The binder covered a patch of strands and loops on the Arp2/3 complex 41 kDa subunit from Rhabditida. Part of this surface was polar and acidic, with backbone groups open to hydrogen bonding. The rest offered a phenylalanine and a proline for nonpolar packing, along with glutamines and a lysine.

Target sequence, possibly a single domain of the protein: MVQASVSPPVPHWELGIGSIACHAWNKDRTQIAVSPSNNEIHIFEKSGDCWRSIHILTEHDLLITGIDWAPDTNRIVSCSHDKNAFVWTFDPKQGQWKPELVWIRTKSGSNLCKVVTKRK

Starting binder, a nanobody (VHH): QVQLVESGGGLVQAGGSLRLSCAVSGRTDSISLVGWFRQAPGKEREFVAGIKLIRGSTYVADSAKGRFTISRDNAKNSVYLQMDSLKPEDTALYYCAAQRYGGPDRRDLASYYAYWGQGTQVTVSS

Predicted complex (target, then binder):
């Protein structure tokens, strides 16, 4: 079950994916993180008139239920039905987003991503 | 930048057990998943088991479920494959392999693994 809040800012066919369950823009809106209703988070960057997938974040085992992109720290937070959240930090030396597991105890019905985001 | 070294292979009788080890060195903080593959003579390389290094989530191929267990020791940067109830059909060269962060979730596909060990032979006699 996805927590939908707004319409996607880009149609999923322009990204070459089947759907958009969650999304978040970076600070400058030059990149977008999206989940295509699975356990993956795809980072897209606009290149000319097209979107290009530049990273795929795959630490979660189940459906992504939320994504947020912190503008001041450039960190991504992701949450999933697997009851885990990760904070992702970009490592420019390796060209990779690196996950850090965030352990949070929340009650059923809470949006785990919102709890983690408030702490960032 | 990442090196994988397998050990623990050998000759064992059917019904026996072996424990394979994979020592991971170099930029180990860049690795999301370690997997074991095997290749028998005349067959394609196939996925056996895998483990995510941060969460410890494990994945075992159907042919090995109930018989093989994958585990990790992050302090030693090592991954282990415990193989029990071995059969002659398990005879193969066993490879340790690793994926970087940032790829699709294709733990069962060898082409998604960036780093490979040299392999360790497991031979199960009848």
């Amino acid at each position: 079950m996805v927590q939908a809040s707004v319409s996607p800012p880009v149609p999923h066919w322009e990204l070459g994916i089947g759907s958009i369950a969650c999304h978040a823009w970076n600070k400058d809106r030059t990149q977008i993180a999206v989940s295509p209703s699975n356990n993956e988070i795809h980072i897209f960057e606009k290149s000319g008139d097209c979107w290009r997938s530049i990273h795929i974040l795959t630490e979660h085992d189940l459906l992504i239920t939320g994504i947020d992109w912190a503008p001041d720290t450039n960190r991504i937070v992701s949450c999933s039905h697997d009851k885990n959240a990760f904070v992702w930090t970009f490592d420019p030396k390796q060209g990779q987003w690196k996950p850090e597991l965030v352990w949070i105890r929340t009650k059923s019905g809470s949006n785990l991503c919102k709890v983690v985001t408030k702490r960032k | 930048q990442v090196q994988l070294v397998e050990s623990g292979g050998g000759l064992v009788q059917a019904g026996g057990s072996l424990r394979l080890s994979c020592a991971v060195s170099g930029r180990t903080d860049s690795i999301s998943l370690v997997g074991w593959f095997r290749q028998a003579p005349g067959k394609e390389r196939e996925f056996v088991a895998g483990i995510k290094l941060i969460r410890g989530s494990t994945y075992v191929a159907d042919s090995a479920k109930g018989r093989f267990t994958i585990s990790r020791d992050n302090a030693k940067n090592s991954v282990y494959l415990q193989m029990d109830s071995l059969k002659p059909e398990d005879t193969a060269l066993y490879y340790c392999a690793a994926q970087r962060y940032g790829g699709p979730d294709r733990r069962d596909l060898a082409s998604y693994y960036a780093y490979w060990g040299q392999g360790t032979q497991v031979t199960v006699s009848s």

All structures and effects on binding described here were computed, and none was measured in an experiment. Residues are numbered sequentially along each chain, without an antibody numbering scheme.

In the starting model, CDR1 lay by target Q94 and K98, CDR2 reached target T58, D61, F86 and P99, and CDR3 ran past target Q96, P99, I56, N39 and E40. Each variant was made from the best design so far, called the reference, and compared with it.

## Variant 1: R55E

R55E, in CDR2, scored far below the starting design and was dropped. The arginine had formed salt bridges with target D61 and D82 and rested against N84 and F86. With glutamate, the binder could not be placed reliably. Repulsion between the new negative charge and those aspartates was the likely cause.

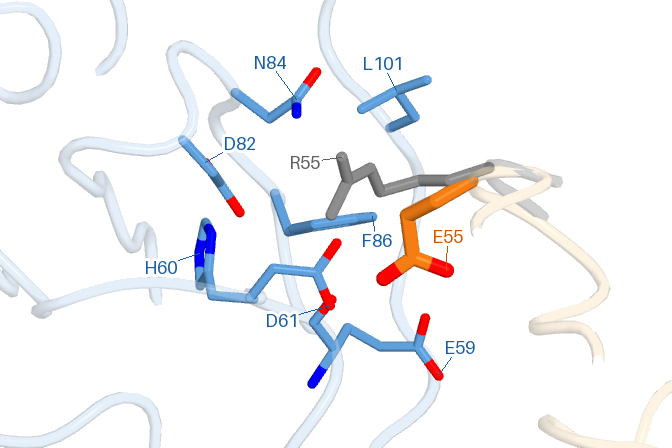
R55E overlaid on the reference pose, with the old side chain in gray, the new one in orange and target residues, including D61, D82, N84 and F86, in blue. Dashes in these pictures mark polar contacts in a single prediction; the text counts only contacts that most of the models share.

## Variant 2: R27H

Predicted binding was about the same with R27H, in CDR1, and the reference stayed. Arginine had leaned on target Q94 while sitting near the like charge of target K98. Histidine only grazed Q94, so reduced repulsion may have offset the lost packing.

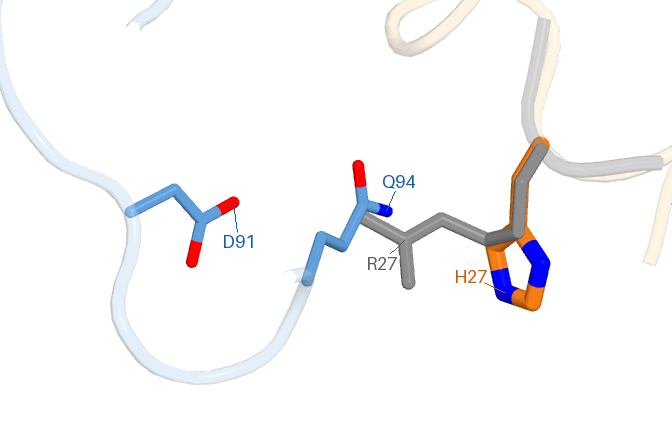
R27H beside target D91 and Q94.

## Variant 3: G102L

The CDR3 change G102L was a predicted loss and was not kept. The glycine backbone had hydrogen-bonded to the backbone of target I56, whereas the leucine variant had no dependable binding position. A side chain here may have crowded the interface or disfavored a loop shape that glycine adopts easily.

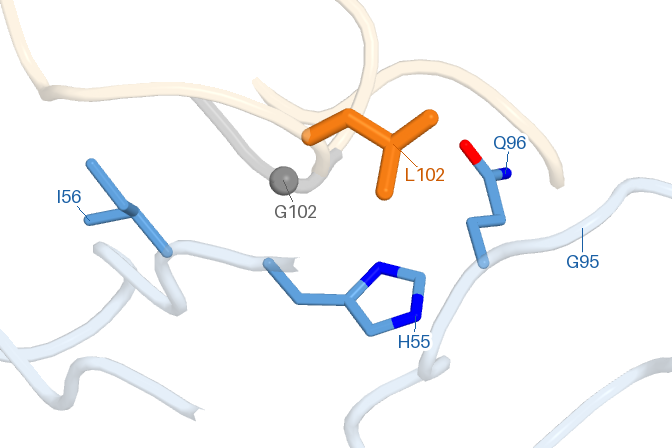
G102L with target H55, I56, G95 and Q96.

## Variant 4: S30G

S30G, in CDR1, scored about level with the reference and was left behind. Serine had made only glancing contact with target Q94, Q96 and K98. The glycine backbone formed a hydrogen bond to Q96, and binder D29 gained one to Q94, but these brought no clear predicted benefit.

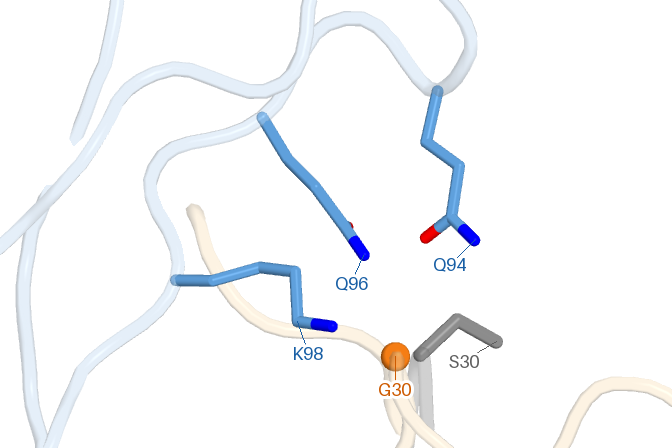
S30G near target Q94, Q96 and K98.

## Variant 5: G103Y

Predicted affinity increased with G103Y, in CDR3, and this variant became the reference. Position 103 kept its backbone hydrogen bond to target T58, although both it and binder G102 lost their bonds to the backbone of target I56.

Elsewhere, binder R55 gained a hydrogen bond to the backbone of target E59, and binder D105 settled against target E40. Binder Y101 took over from R100 in packing against target Q96. Since the new ring had no clear partner, the benefit may have come from this wider rearrangement.

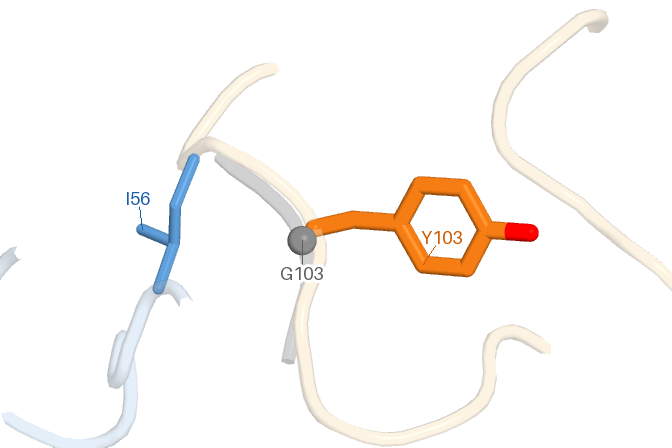
G103Y beside target I56.

## Variant 6: Y101L

Y101L, in CDR3, was expected to hurt binding badly and was discarded. The tyrosine had lain against target Q96 and P99, and with leucine no credible arrangement of the complex emerged. Aromatic rings stack well on proline, and a branched side chain probably could not supply the same flat surface.

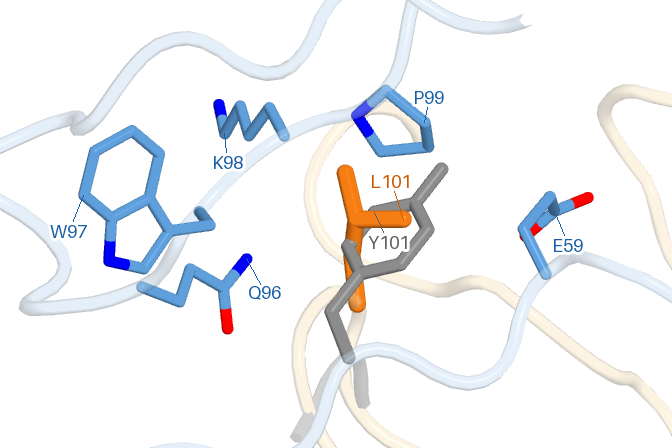
Y101L overlaid on the reference pose, with target E59, Q96, W97, K98 and P99.

## Variant 7: R55T

R55T gave a predicted gain and joined G103Y in the reference. Threonine stayed against target F86 but gave up the arginine's salt bridge to D61 and hydrogen bond to the E59 backbone. Binder K52 now paired with D61 instead, while binder S30 lost a backbone hydrogen bond to target Q96.

Read alongside R55E, this suggested that position 55 did not need a positive charge but tolerated a negative one poorly. A small neutral residue could cover F86 and leave the aspartate to the nearby lysine.

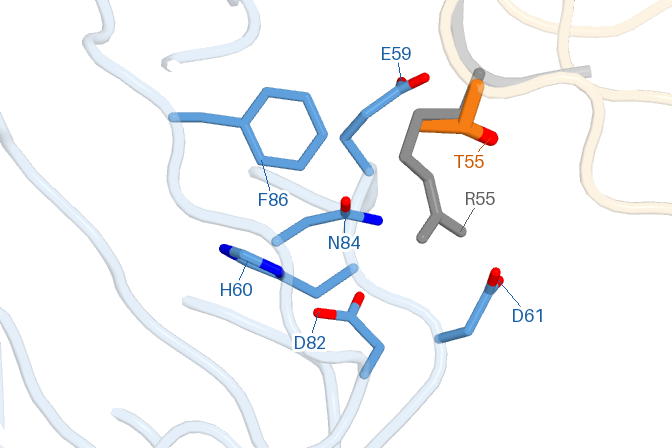
R55T among target E59, D61, D82, N84 and F86.

## Variant 8: Y101L

Made on the reference carrying R55T/G103Y, Y101L scored far below it and was rejected. Here tyrosine had packed against target P99 while its backbone hydrogen-bonded to target Q96. The leucine variant's placement was too uncertain to read. Leucine has the same backbone groups, which pointed to the missing ring as the cause.

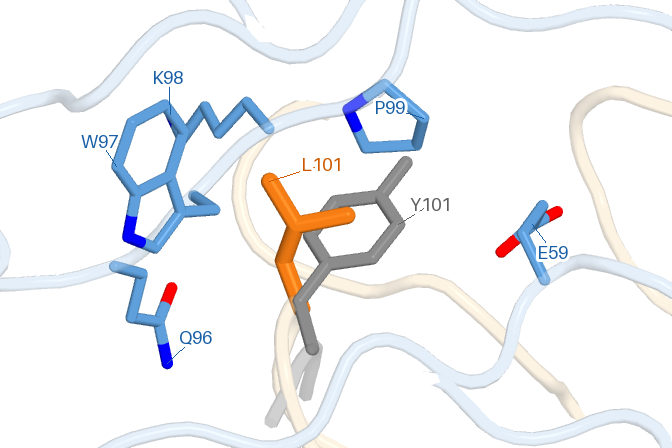
Y101L superimposed on the reference pose near target Q96, W97, K98 and P99.

## Variant 9: Y103G

Predicted binding was weaker after the reversion Y103G, so tyrosine stayed. Both residues made the same backbone hydrogen bond to target T58, and the contacts did not explain the difference. Tyrosine might have restrained the CDR3 loop, which would also fit its earlier advantage over glycine.

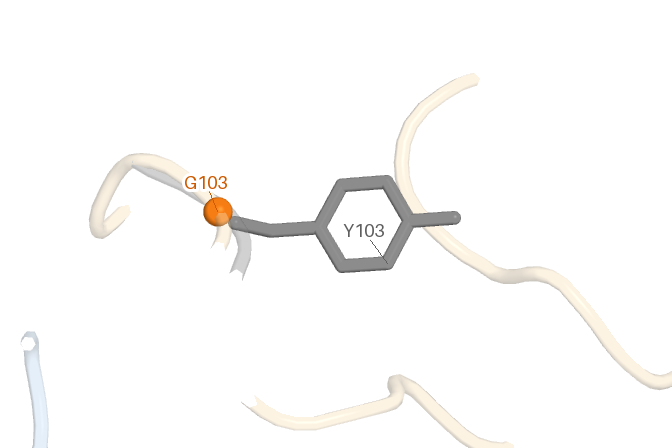
Y103G, with no target residue close enough to be drawn.

## Variant 10: I54P

I54P, in CDR2, brought a large predicted loss and was set aside. Isoleucine had made a nonpolar contact with target P99, and the proline variant found no well-defined position on the target. Proline restricts the backbone and lacks an amide hydrogen, so it may have distorted the loop as well as removing that packing.

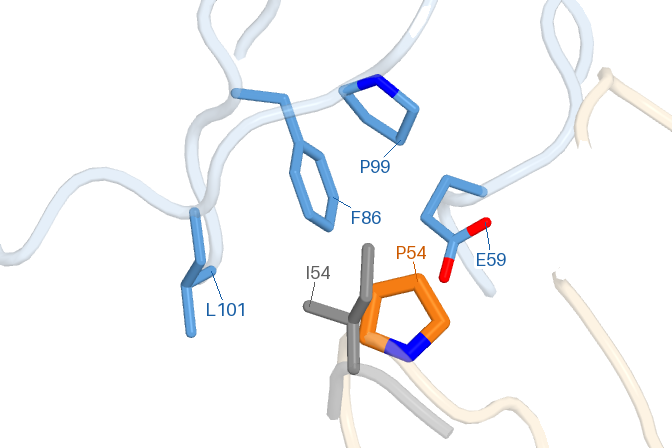
I54P overlaid on the reference pose, with target E59, F86, P99 and L101.

## Variant 11: G102W

Predicted affinity decreased sharply with G102W, and glycine was retained. In this reference it only brushed target I56, yet replacing it left the binding geometry unresolved. As with leucine, limited room or a need for glycine's backbone freedom could have been responsible.

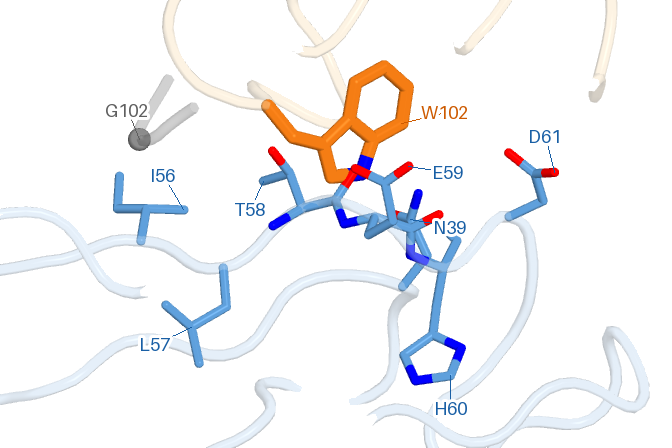
G102W laid onto the reference pose near target N39, I56, T58, E59 and D61.

## Variant 12: Q99R

Q99R, in CDR3, scored above the reference and was carried forward with R55T/G103Y. Glutamine had no consistent contact with the target, and arginine only just reached T58. New hydrogen bonds appeared from binder S32 to target E59 and from binder R100 to target Q96, and binder D105 packed against T58.

The arginine may have helped to position its neighbors. Its charge could also have suited the acidic surface, although it formed no salt bridge there.

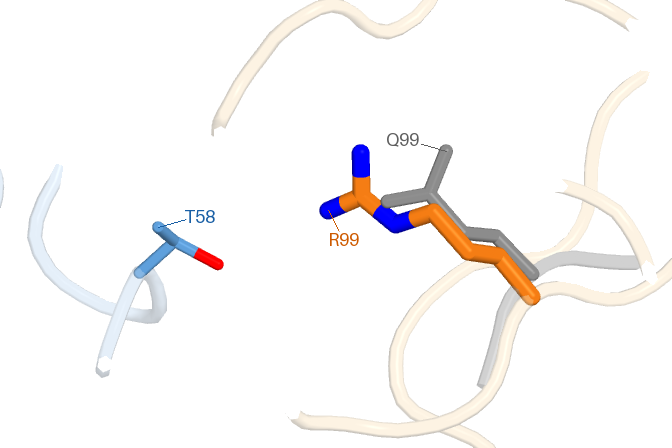
Q99R beside target T58.

## Variant 13: Y101L

With Q99R in place, Y101L made predicted binding much weaker, and the reference stood. Tyrosine had again rested on target Q96 and P99, and the leucine variant could not be positioned with confidence. The changes accepted elsewhere had apparently not reduced the dependence on this ring.

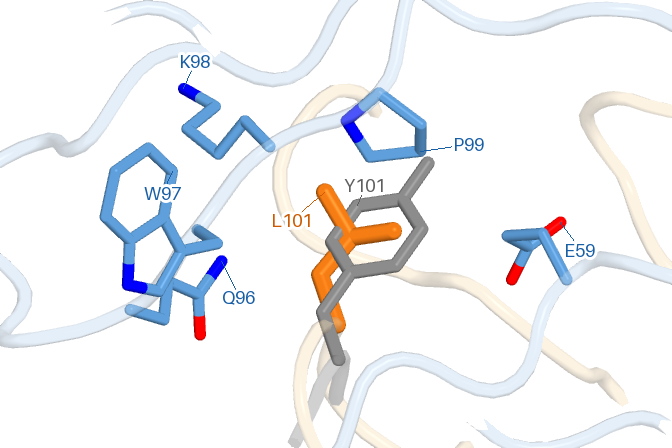
Y101L on the reference pose, with target E59, Q96, K98 and P99.

## Variant 14: G102A

G102A was expected to hurt severely and was not adopted. Glycine's contact with target I56 had been marginal, but adding just a methyl group left no trustworthy model of the complex. Alanine, leucine and tryptophan had all scored below their references, suggesting that the loop needed a glycine-specific conformation or had no room for any side chain.

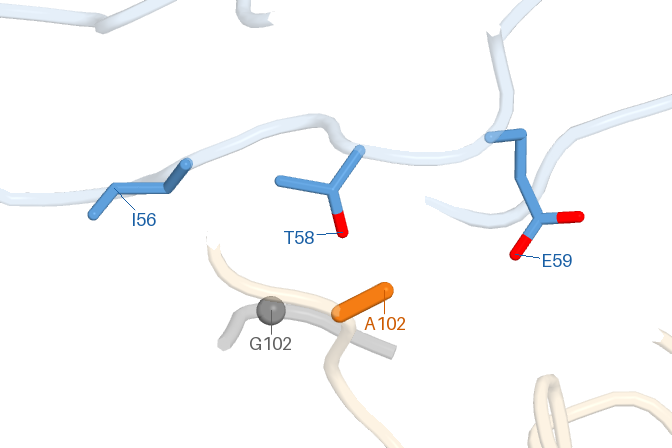
G102A overlaid on the reference pose beside target I56, T58 and E59.

## Variant 15: R27N

R27N left predicted affinity essentially unchanged and was not taken up. Arginine and asparagine each touched target Q94 only lightly. Together with the histidine result, this suggested that the side chain at this CDR1 position contributed little.

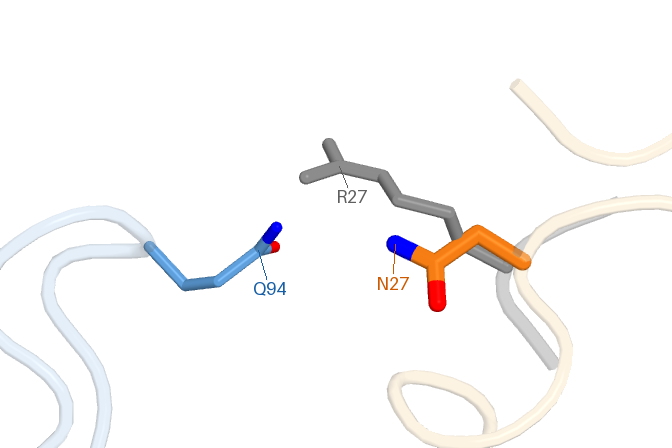
R27N next to target Q94.

## The resulting design

The best design carried R55T/Q99R/G103Y and scored far above the start, although its interface was predicted with only moderate confidence.

Final sequence: QVQLVESGGGLVQAGGSLRLSCAVSGRTDSISLVGWFRQAPGKEREFVAGIKLITGSTYVADSAKGRFTISRDNAKNSVYLQMDSLKPEDTALYYCAARRYGYPDRRDLASYYAYWGQGTQVTVSS

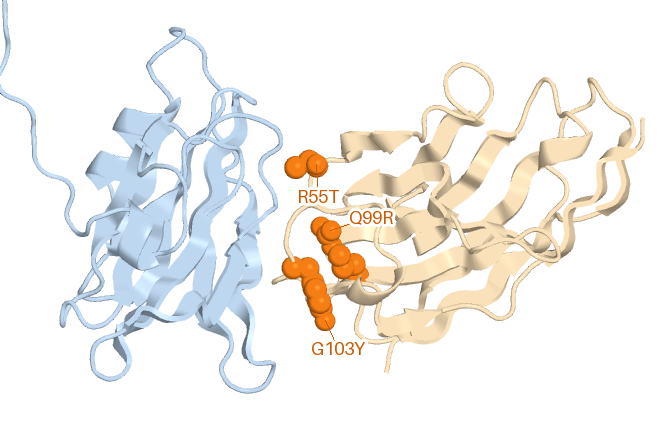
The whole final complex, with the target in pale blue, the binder in pale orange and the side chains changed by R55T/Q99R/G103Y as orange spheres.

The predictions favored a binder that covered target P99 with an aromatic ring at position 101 and a hydrophobic side chain such as isoleucine at 54. In CDR3 they also favored glycine at 102, arginine over glutamine at 99, and tyrosine over glycine at 103, even though none of these made substantial side-chain contact with the target. In CDR2 they preferred a small neutral threonine at 55 against target F86, with target D61 held by a salt bridge from binder K52 and hydrogen bonds from S57 and Y59.

Other modelled contacts were never tested by substitution. Binder D29 paired with target K98, S32 bonded to target E59, R100 to target Q94 and Q96, and D105 to target N39 and E40, while binder P104 lay against target I56. Binder positions 27 and 30 tolerated the replacements tried. The changes to avoid, by these predictions, were a negative charge at 55, proline at 54, leucine in place of the ring at 101, and any added side chain at 102.